# Minibinder design against a Microbacterium polyketide synthase

The target was a polyketide synthase from Microbacterium, possibly a single domain of it.

Target sequence: MSVTETGAAVENWLAGRIVAYGKKDAGDFTLDTDFSDIGLDSVYALTLCGDIEDEYGIEIDPELMWDHSSIRSLAGALRELGAV

Starting minibinder: SDDRPVDRIRQYRIAYTDANGKDKTLYLYIRFIRVREKDIRKATRGALIEVFQEIEDAGGKVKKLRLIAEDPYAEPIEPEDENEAVLEVVVPDQ

This is the structural model for those sequences.
């Protein structure tokens, strides 16, 4: 039997998406860095919203991306939704 | 069912700043013409991406996004002043 610790992996996964988008390199931001300071523009915020839905099999409204300004805040919201 | 095509309108309020930093509001009216229920969310994101890209290409920045209505027969909101605009985007059937 394996147990997936999904909550522990969410912050790392989100950071990986930001690196994949090419806005900042790993190590150039923290979990608390404001998305605007990371360079996550509104178009990539919508892209991230879709990537989250696809990865975790959940439904989230895009407005959520404007309610949470950091990886840590967004990950917490996703956990409260029971998604991760 | 999720595969059944629907006619739908999703209406968003978008708060943004223009190139000069002035506060603006866009009321976005996304009209779906016989789009499958399961595809509405993806099509919504596609429409928002196009609109947000235009705002940013013009030097603006999106500050807030809010879904304010879903109504298959909603009429566009008339702008109240020069700081408001209304846009309709049509998502046709596949």
């Amino acid at each position: 039997m394996s147990v997936t610790e999904t909550g522990a992996a969410v912050e790392n996964w989100l950071a990986g998406r930001i690196v994949a988008y090419g806005k900042k390199d790993a190590g150039d931001f923290t979990l608390d860095t404001d998305f605007s300071d990371i360079g996550l523009d509104s178009v990539y915020a919508l892209t991230l919203c879709g990537d989250i839905e696809d990865e975790y099999g959940i439904e989230i409204d895009p407005e959520l991306m404007w309610d949470h300004s950091s990886i840590r805040s967004l990950a917490g919201a996703l956990r409260e939704l029971g998604a991760v | 069912s999720d595969d059944r095509p629907v006619d739908r309108i999703r209406q968003y309020r978008i708060a943004y700043t223009d190139a000069n930093g002035k506060d603006k509001t866009l009321y976005l009216y996304i009209r779906f013409i016989r789009v499958r229920e399961k595809d509405i969310r993806k099509a919504t994101r596609g429409a928002l991406i196009e609109v947000f890209q235009e705002i940013e290409d013009a030097g603006g920045k999106v500050k807030k996004l809010r879904l304010i209505a879903e109504d298959p027969y909603a009429e566009p909101i008339e702008p109240e002043d020069e700081n408001e605009a209304v846009l309709e985007v049509v998502v046709p059937d596949q």

All structures and binding effects described here were predicted by computation, not measured in a laboratory.

## The binder's third strand and first helix

The first trial, K64N, improved predicted binding. Lys64, on the binder's third strand, only grazed the target's Trp66, and the shorter, neutral Asn64 did the same, so the contacts did not explain the gain. This variant became the working design.

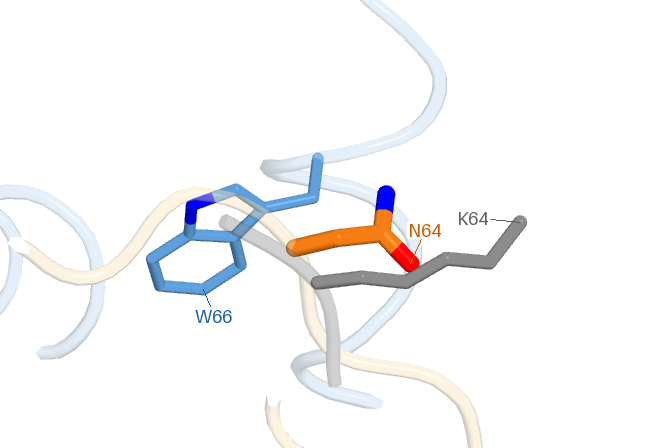
K64N beside target Trp66, with the old side chain in gray, the new one in orange and target residues in blue. Each close-up shows one of several predicted models, with close polar atoms joined by dashes; a bond that most other predictions lack is treated as absent in the text.

F52W was expected to make a much weaker binder. Phe52, on the binder's first helix, had rested against the target's Ser42, Leu46 and Trp66. With tryptophan, the complex could not be modelled reliably, perhaps because the double ring was too large for that space.

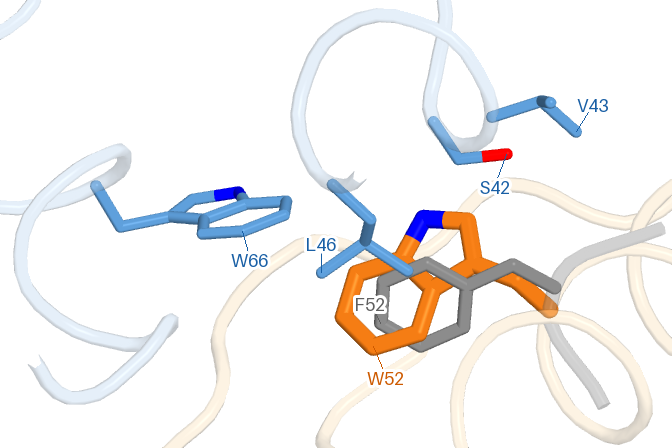
F52W with target Ser42, Val43, Leu46 and Trp66.

With F52H, predicted binding was reduced. His52 reached the same target residues as phenylalanine. Elsewhere, binder Glu56 gained a hydrogen bond to the backbone of target Ser42, while binder Arg45 lost touch with target Cys49. A smaller, more polar ring was probably a poorer partner for leucine and tryptophan, and Phe52 stayed.

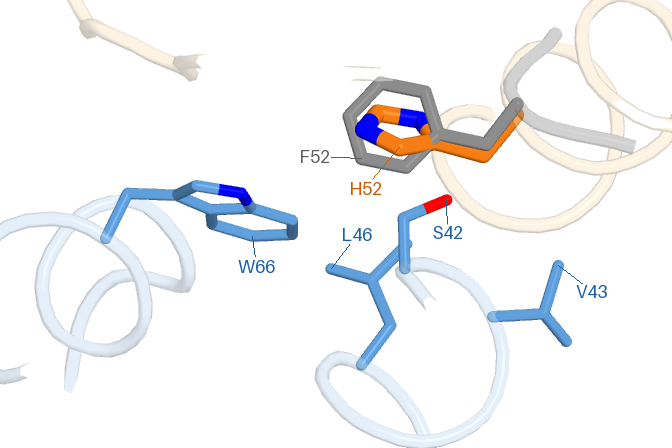
F52H with target Ser42, Val43, Leu46 and Trp66.

Together, E56F and L65I were expected to hurt greatly. On the binder's helix, Glu56 had hydrogen-bonded to target Ser42, whereas Phe56 found no lasting partner. On the third strand, Leu65 had lain against target Pro62, Glu63 and Trp66, and the β-branched Ile65 no longer reached Pro62. Binder Tyr12 and Arg45 also lost packing against target Asp61 and Cys49, respectively. Either edit could have been responsible.

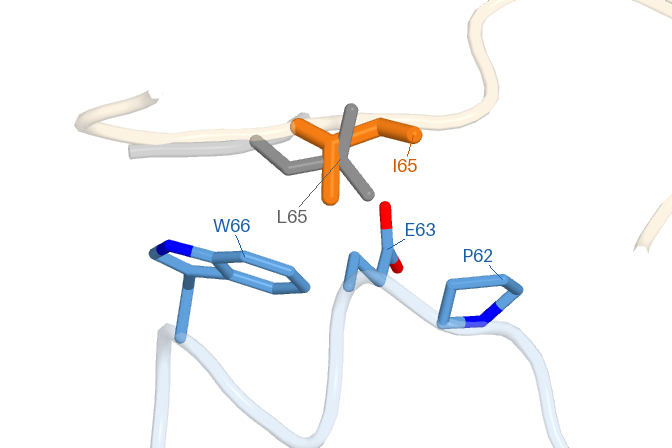
L65I with target Pro62, Glu63 and Trp66.

L65H sharply reduced predicted binding. His65 kept leucine's neighbors and added a hydrogen bond to target Trp66, which binder Asn64 now also leaned against. However, binder Tyr12 lost its hydrogen bond and packing with target Asp61, and binder Arg45 left target Cys49. The new bond apparently could not pay for putting a polar ring between proline and tryptophan.

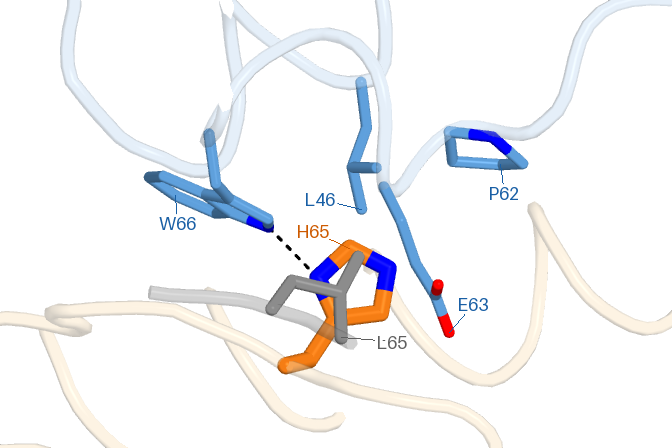
L65H with target Leu46, Pro62, Glu63 and Trp66.

The variant with L65F and L67M was expected to be a weaker binder. Phe65 touched the same target residues as leucine. Further along the strand, Met67 kept the backbone hydrogen bond to target Glu63 but lost Leu67's packing against target Asp61. Binder Arg10 and Tyr12 also let go of Asp61, while binder Arg41 picked it up and bonded to the backbone of target Ile60. This rearrangement may have been the cost, though neither edit could be singled out.

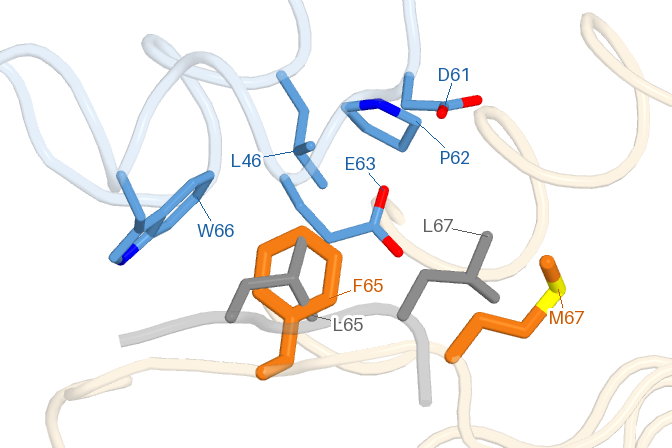
L65F and L67M with target Leu46, Asp61, Pro62, Glu63 and Trp66.

## Along the binder's first helix

L48A was expected to hurt. The binder's Leu48 had nestled against the target's Leu46 and Pro62, whereas Ala48 only skimmed Leu46. The lone methyl group probably left this hydrophobic patch underfilled.

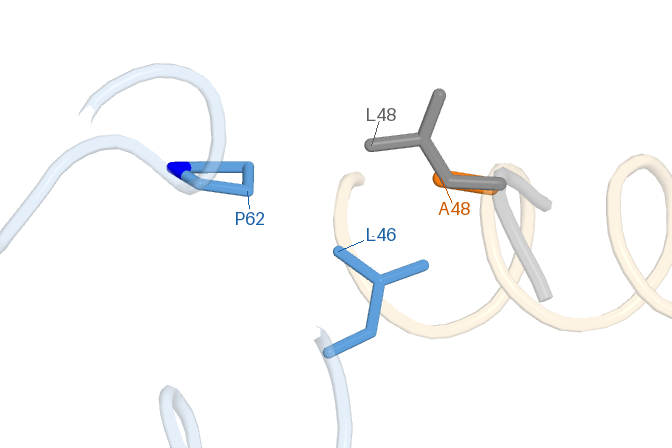
L48A with target Leu46 and Pro62.

Predicted binding also fell with R45H. The binder's Arg45 had stretched across target Cys49 and Gly50 and formed a salt bridge with target Glu53. His45 touched Cys49 and Pro62 and offered Glu53 only a hydrogen bond. Being shorter and mostly uncharged, histidine likely suited the acid less well.

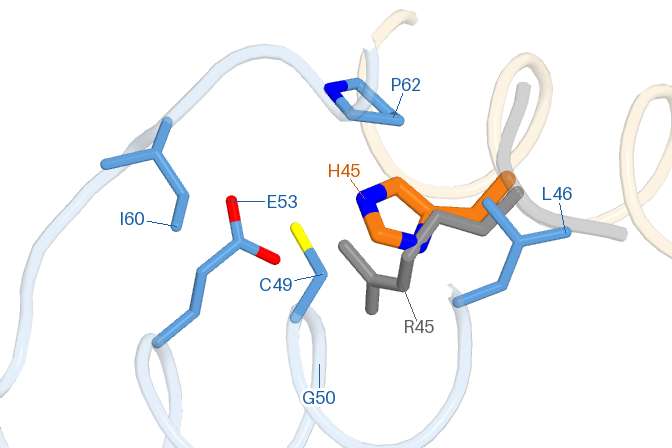
R45H with target Leu46, Cys49, Gly50, Glu53, Ile60 and Pro62.

E56Q left predicted binding essentially unchanged. The binder's Glu56 had bonded to target Ser42 while sitting near the like charge of target Asp41. Neutral Gln56 hydrogen-bonded to Asp41 and to the backbone of Ser42 and Val43. These better-looking contacts brought no net benefit, and the working design kept Glu56.

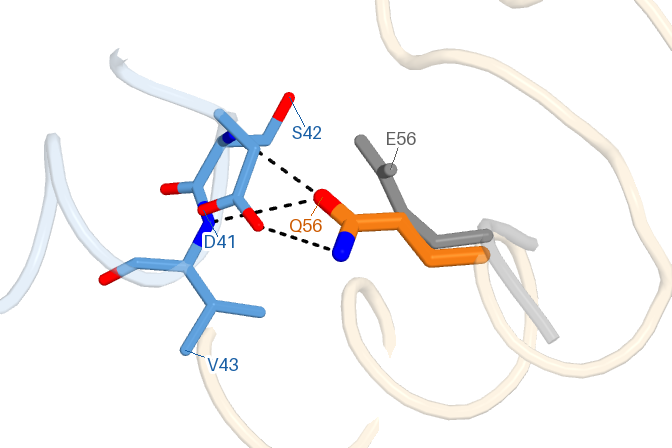
E56Q with target Asp41, Ser42 and Val43.

Combining R41E with L48A was expected to give a far weaker binder. The binder's Arg41 had formed salt bridges with target Glu53 and Glu59, and the variant had no dependable bound arrangement. Since L48A alone had cost less, placing an acid among the target's acids probably added to the damage.

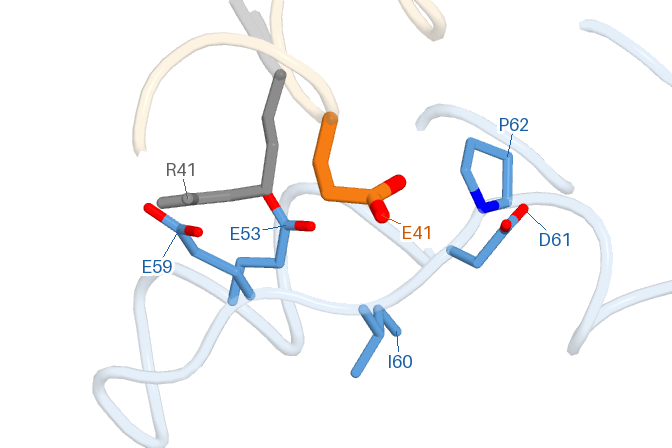
R41E with target Glu53, Glu59, Ile60, Asp61 and Pro62.

F52Y with E56I was expected to help. Like phenylalanine, the binder's Tyr52 lay against target Ser42 and Leu46, but it also reached Val43, and it met Trp66 through a hydrogen bond in place of packing. Ile56 gave up glutamate's bond to Ser42, removed the charge near target Asp41, and just brushed Ser42 and Val43. Given the E56Q result, charge removal alone seemed an unlikely explanation, but the credit could not be divided. Both edits entered the working design.

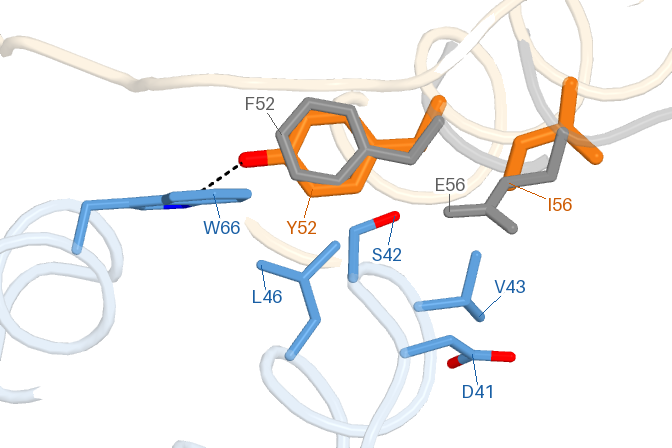
F52Y and E56I with target Asp41, Ser42, Val43, Leu46 and Trp66.

## Around target Trp66 and the edges of the interface

V62S reduced predicted binding. Val62, on the binder's third strand, had sat against the target's Ser42 and Trp66. Ser62 stayed on Trp66 and hydrogen-bonded to it, but lost Ser42. The binder's helix gained some packing, while binder Arg10 and Tyr12 lost their hold on target Asp61. As with L65H, a polar group seemed a poor exchange for nonpolar contact beside Trp66.

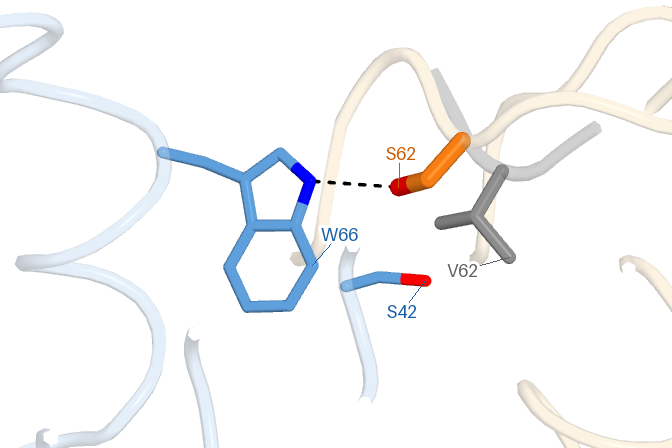
V62S with target Ser42 and Trp66.

Y52F and K63Q together were expected to yield a weaker binder. Restoring the binder's Phe52 brought back packing against target Trp66 but removed the hydrogen bond to it and the contact with target Val43. On the third strand, Gln63 grazed Trp66 as Lys63 had, and binder Val62 slipped away from it. The result was consistent with a preference for tyrosine, although K63Q might have contributed.

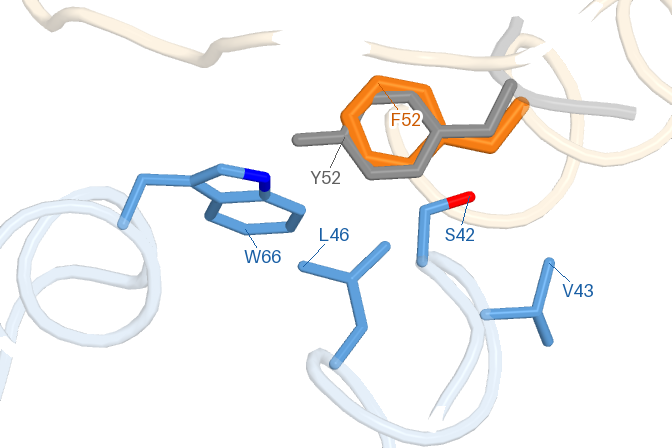
Y52F with target Ser42, Val43, Leu46 and Trp66.

D2R made no real difference to predicted binding. Asp2, in the binder's N-terminal loop, had no persistent partner, and Arg2 formed a salt bridge with target Glu59. An exposed ion pair on a flexible end often contributes little, which may have applied here. The edit was not kept.

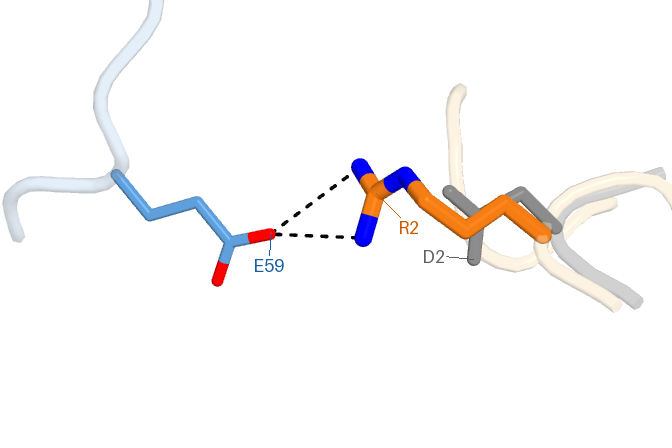
D2R with target Glu59.

I56W was expected to hurt severely. The binder's Ile56 had only lightly met target Ser42 and Val43, and with tryptophan no trustworthy complex emerged. Glutamate, glutamine and isoleucine had all been accommodated here, while both variants carrying an aromatic ring fared badly, suggesting limited room.

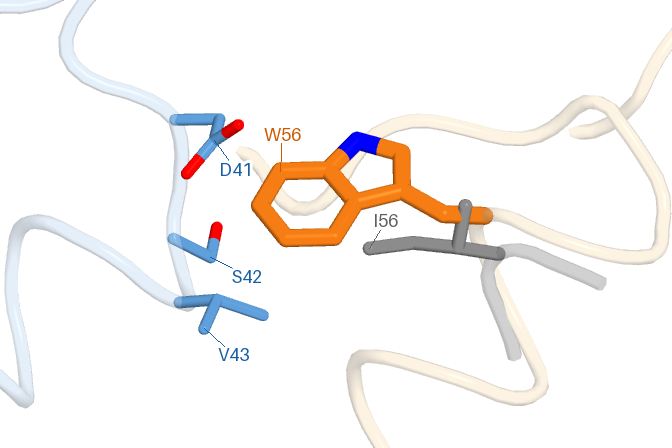
I56W with target Asp41, Ser42 and Val43.

With I49A, the design was expected to be a stronger binder. Ile49, on the binder's helix, had pressed against target Val43 and Leu46, which Ala49 scarcely reached. Less contact did not itself explain a gain; possibly the smaller side chain eased crowding, or alanine's helix preference helped. The edit joined the working design.

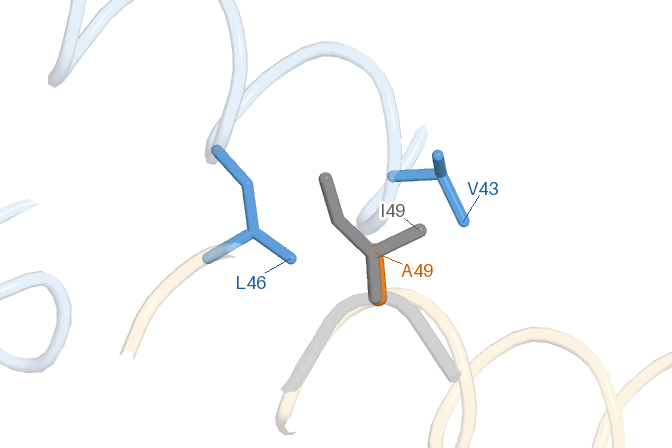
I49A with target Val43 and Leu46.

Reversing the first edit with N64K reduced predicted binding. The binder's Asn64 had made only glancing contact with target Trp66, while Lys64 now formed a salt bridge with target Asp67. Asparagine was thus favored in both backgrounds, for reasons the contacts did not reveal.

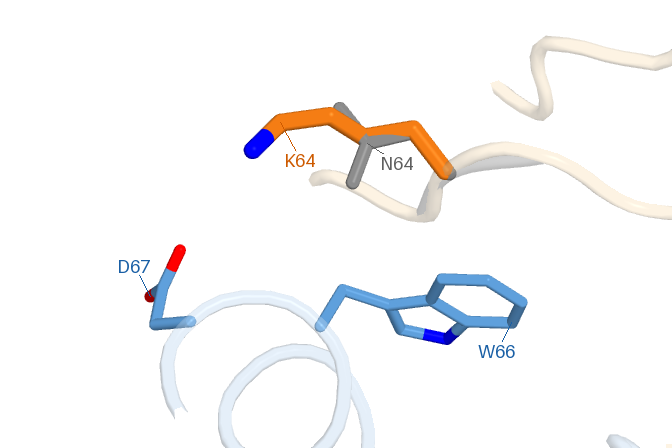
N64K with target Trp66 and Asp67.

R41E alone was expected to make a far weaker binder. The binder's Arg41 had lain along target Glu53 and Glu59, forming salt bridges with both, and with Glu41 the binder could not be placed with confidence. Charge reversal was therefore damaging even with Leu48 intact, most likely because repulsion replaced attraction.

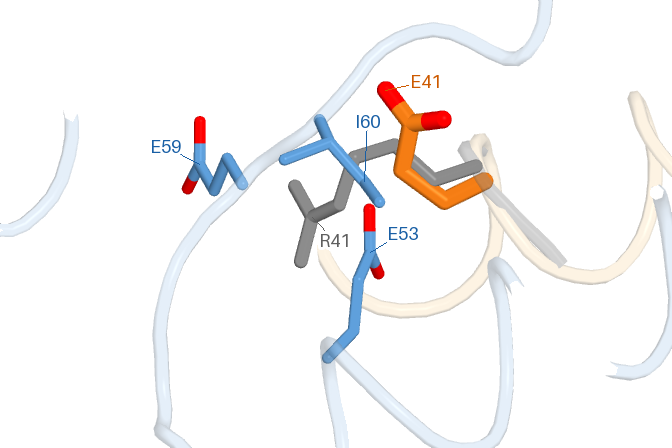
R41E, laid onto the earlier design's pose, with target Glu53, Glu59 and Ile60.

## What this target wants from a binder

The best design carried I49A, F52Y, E56I and K64N. Its predicted binding was greatly improved over the start, and its interface was modelled with confidence.

Final minibinder: SDDRPVDRIRQYRIAYTDANGKDKTLYLYIRFIRVREKDIRKATRGALAEVYQEIIDAGGKVKNLRLIAEDPYAEPIEPEDENEAVLEVVVPDQ

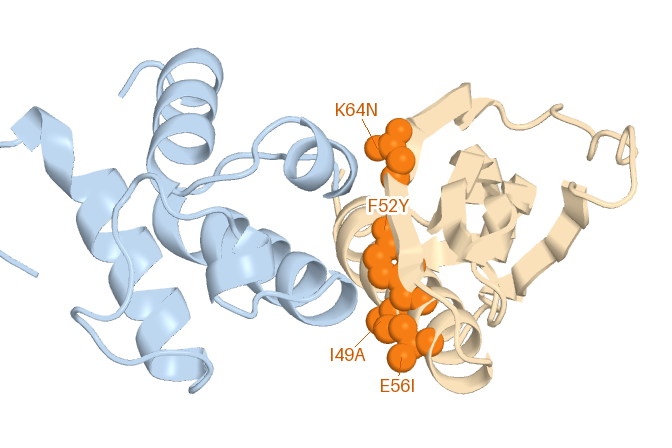
The final complex, with the target in pale blue, the binder in pale orange and side chains that differ from the start as orange spheres.

The predictions favored a closely fitted, largely hydrophobic center. Binder Leu48 covered target Leu46 and Pro62, while binder Val62 and Leu65 met target Trp66. Binder position 52 suited a six-membered aromatic ring over target Ser42, Val43 and Leu46. The best design had tyrosine there, although its hydrogen bond to Trp66 did not persist in the final model. Around this center, the binder did well with alanine at 49, asparagine at 64 and, alongside Tyr52, isoleucine at 56.

On the target's acidic side, the predictions favored long, positive side chains: binder Arg41 against Glu53 and Glu59, and binder Arg45 against Glu53. Binder Arg10, Tyr12 and Leu67 held target Asp61, with Leu67's backbone also bonding to target Glu63. Contacts with Asp61 were lost in several of the poorer variants.

In the binder, the predictions argued against an acid at 41, histidine at 45, alanine at 48, tryptophan at 52 or 56, and polar replacements such as His52, Ser62 and His65. An added hydrogen bond or peripheral salt bridge was not in itself enough to improve predicted binding.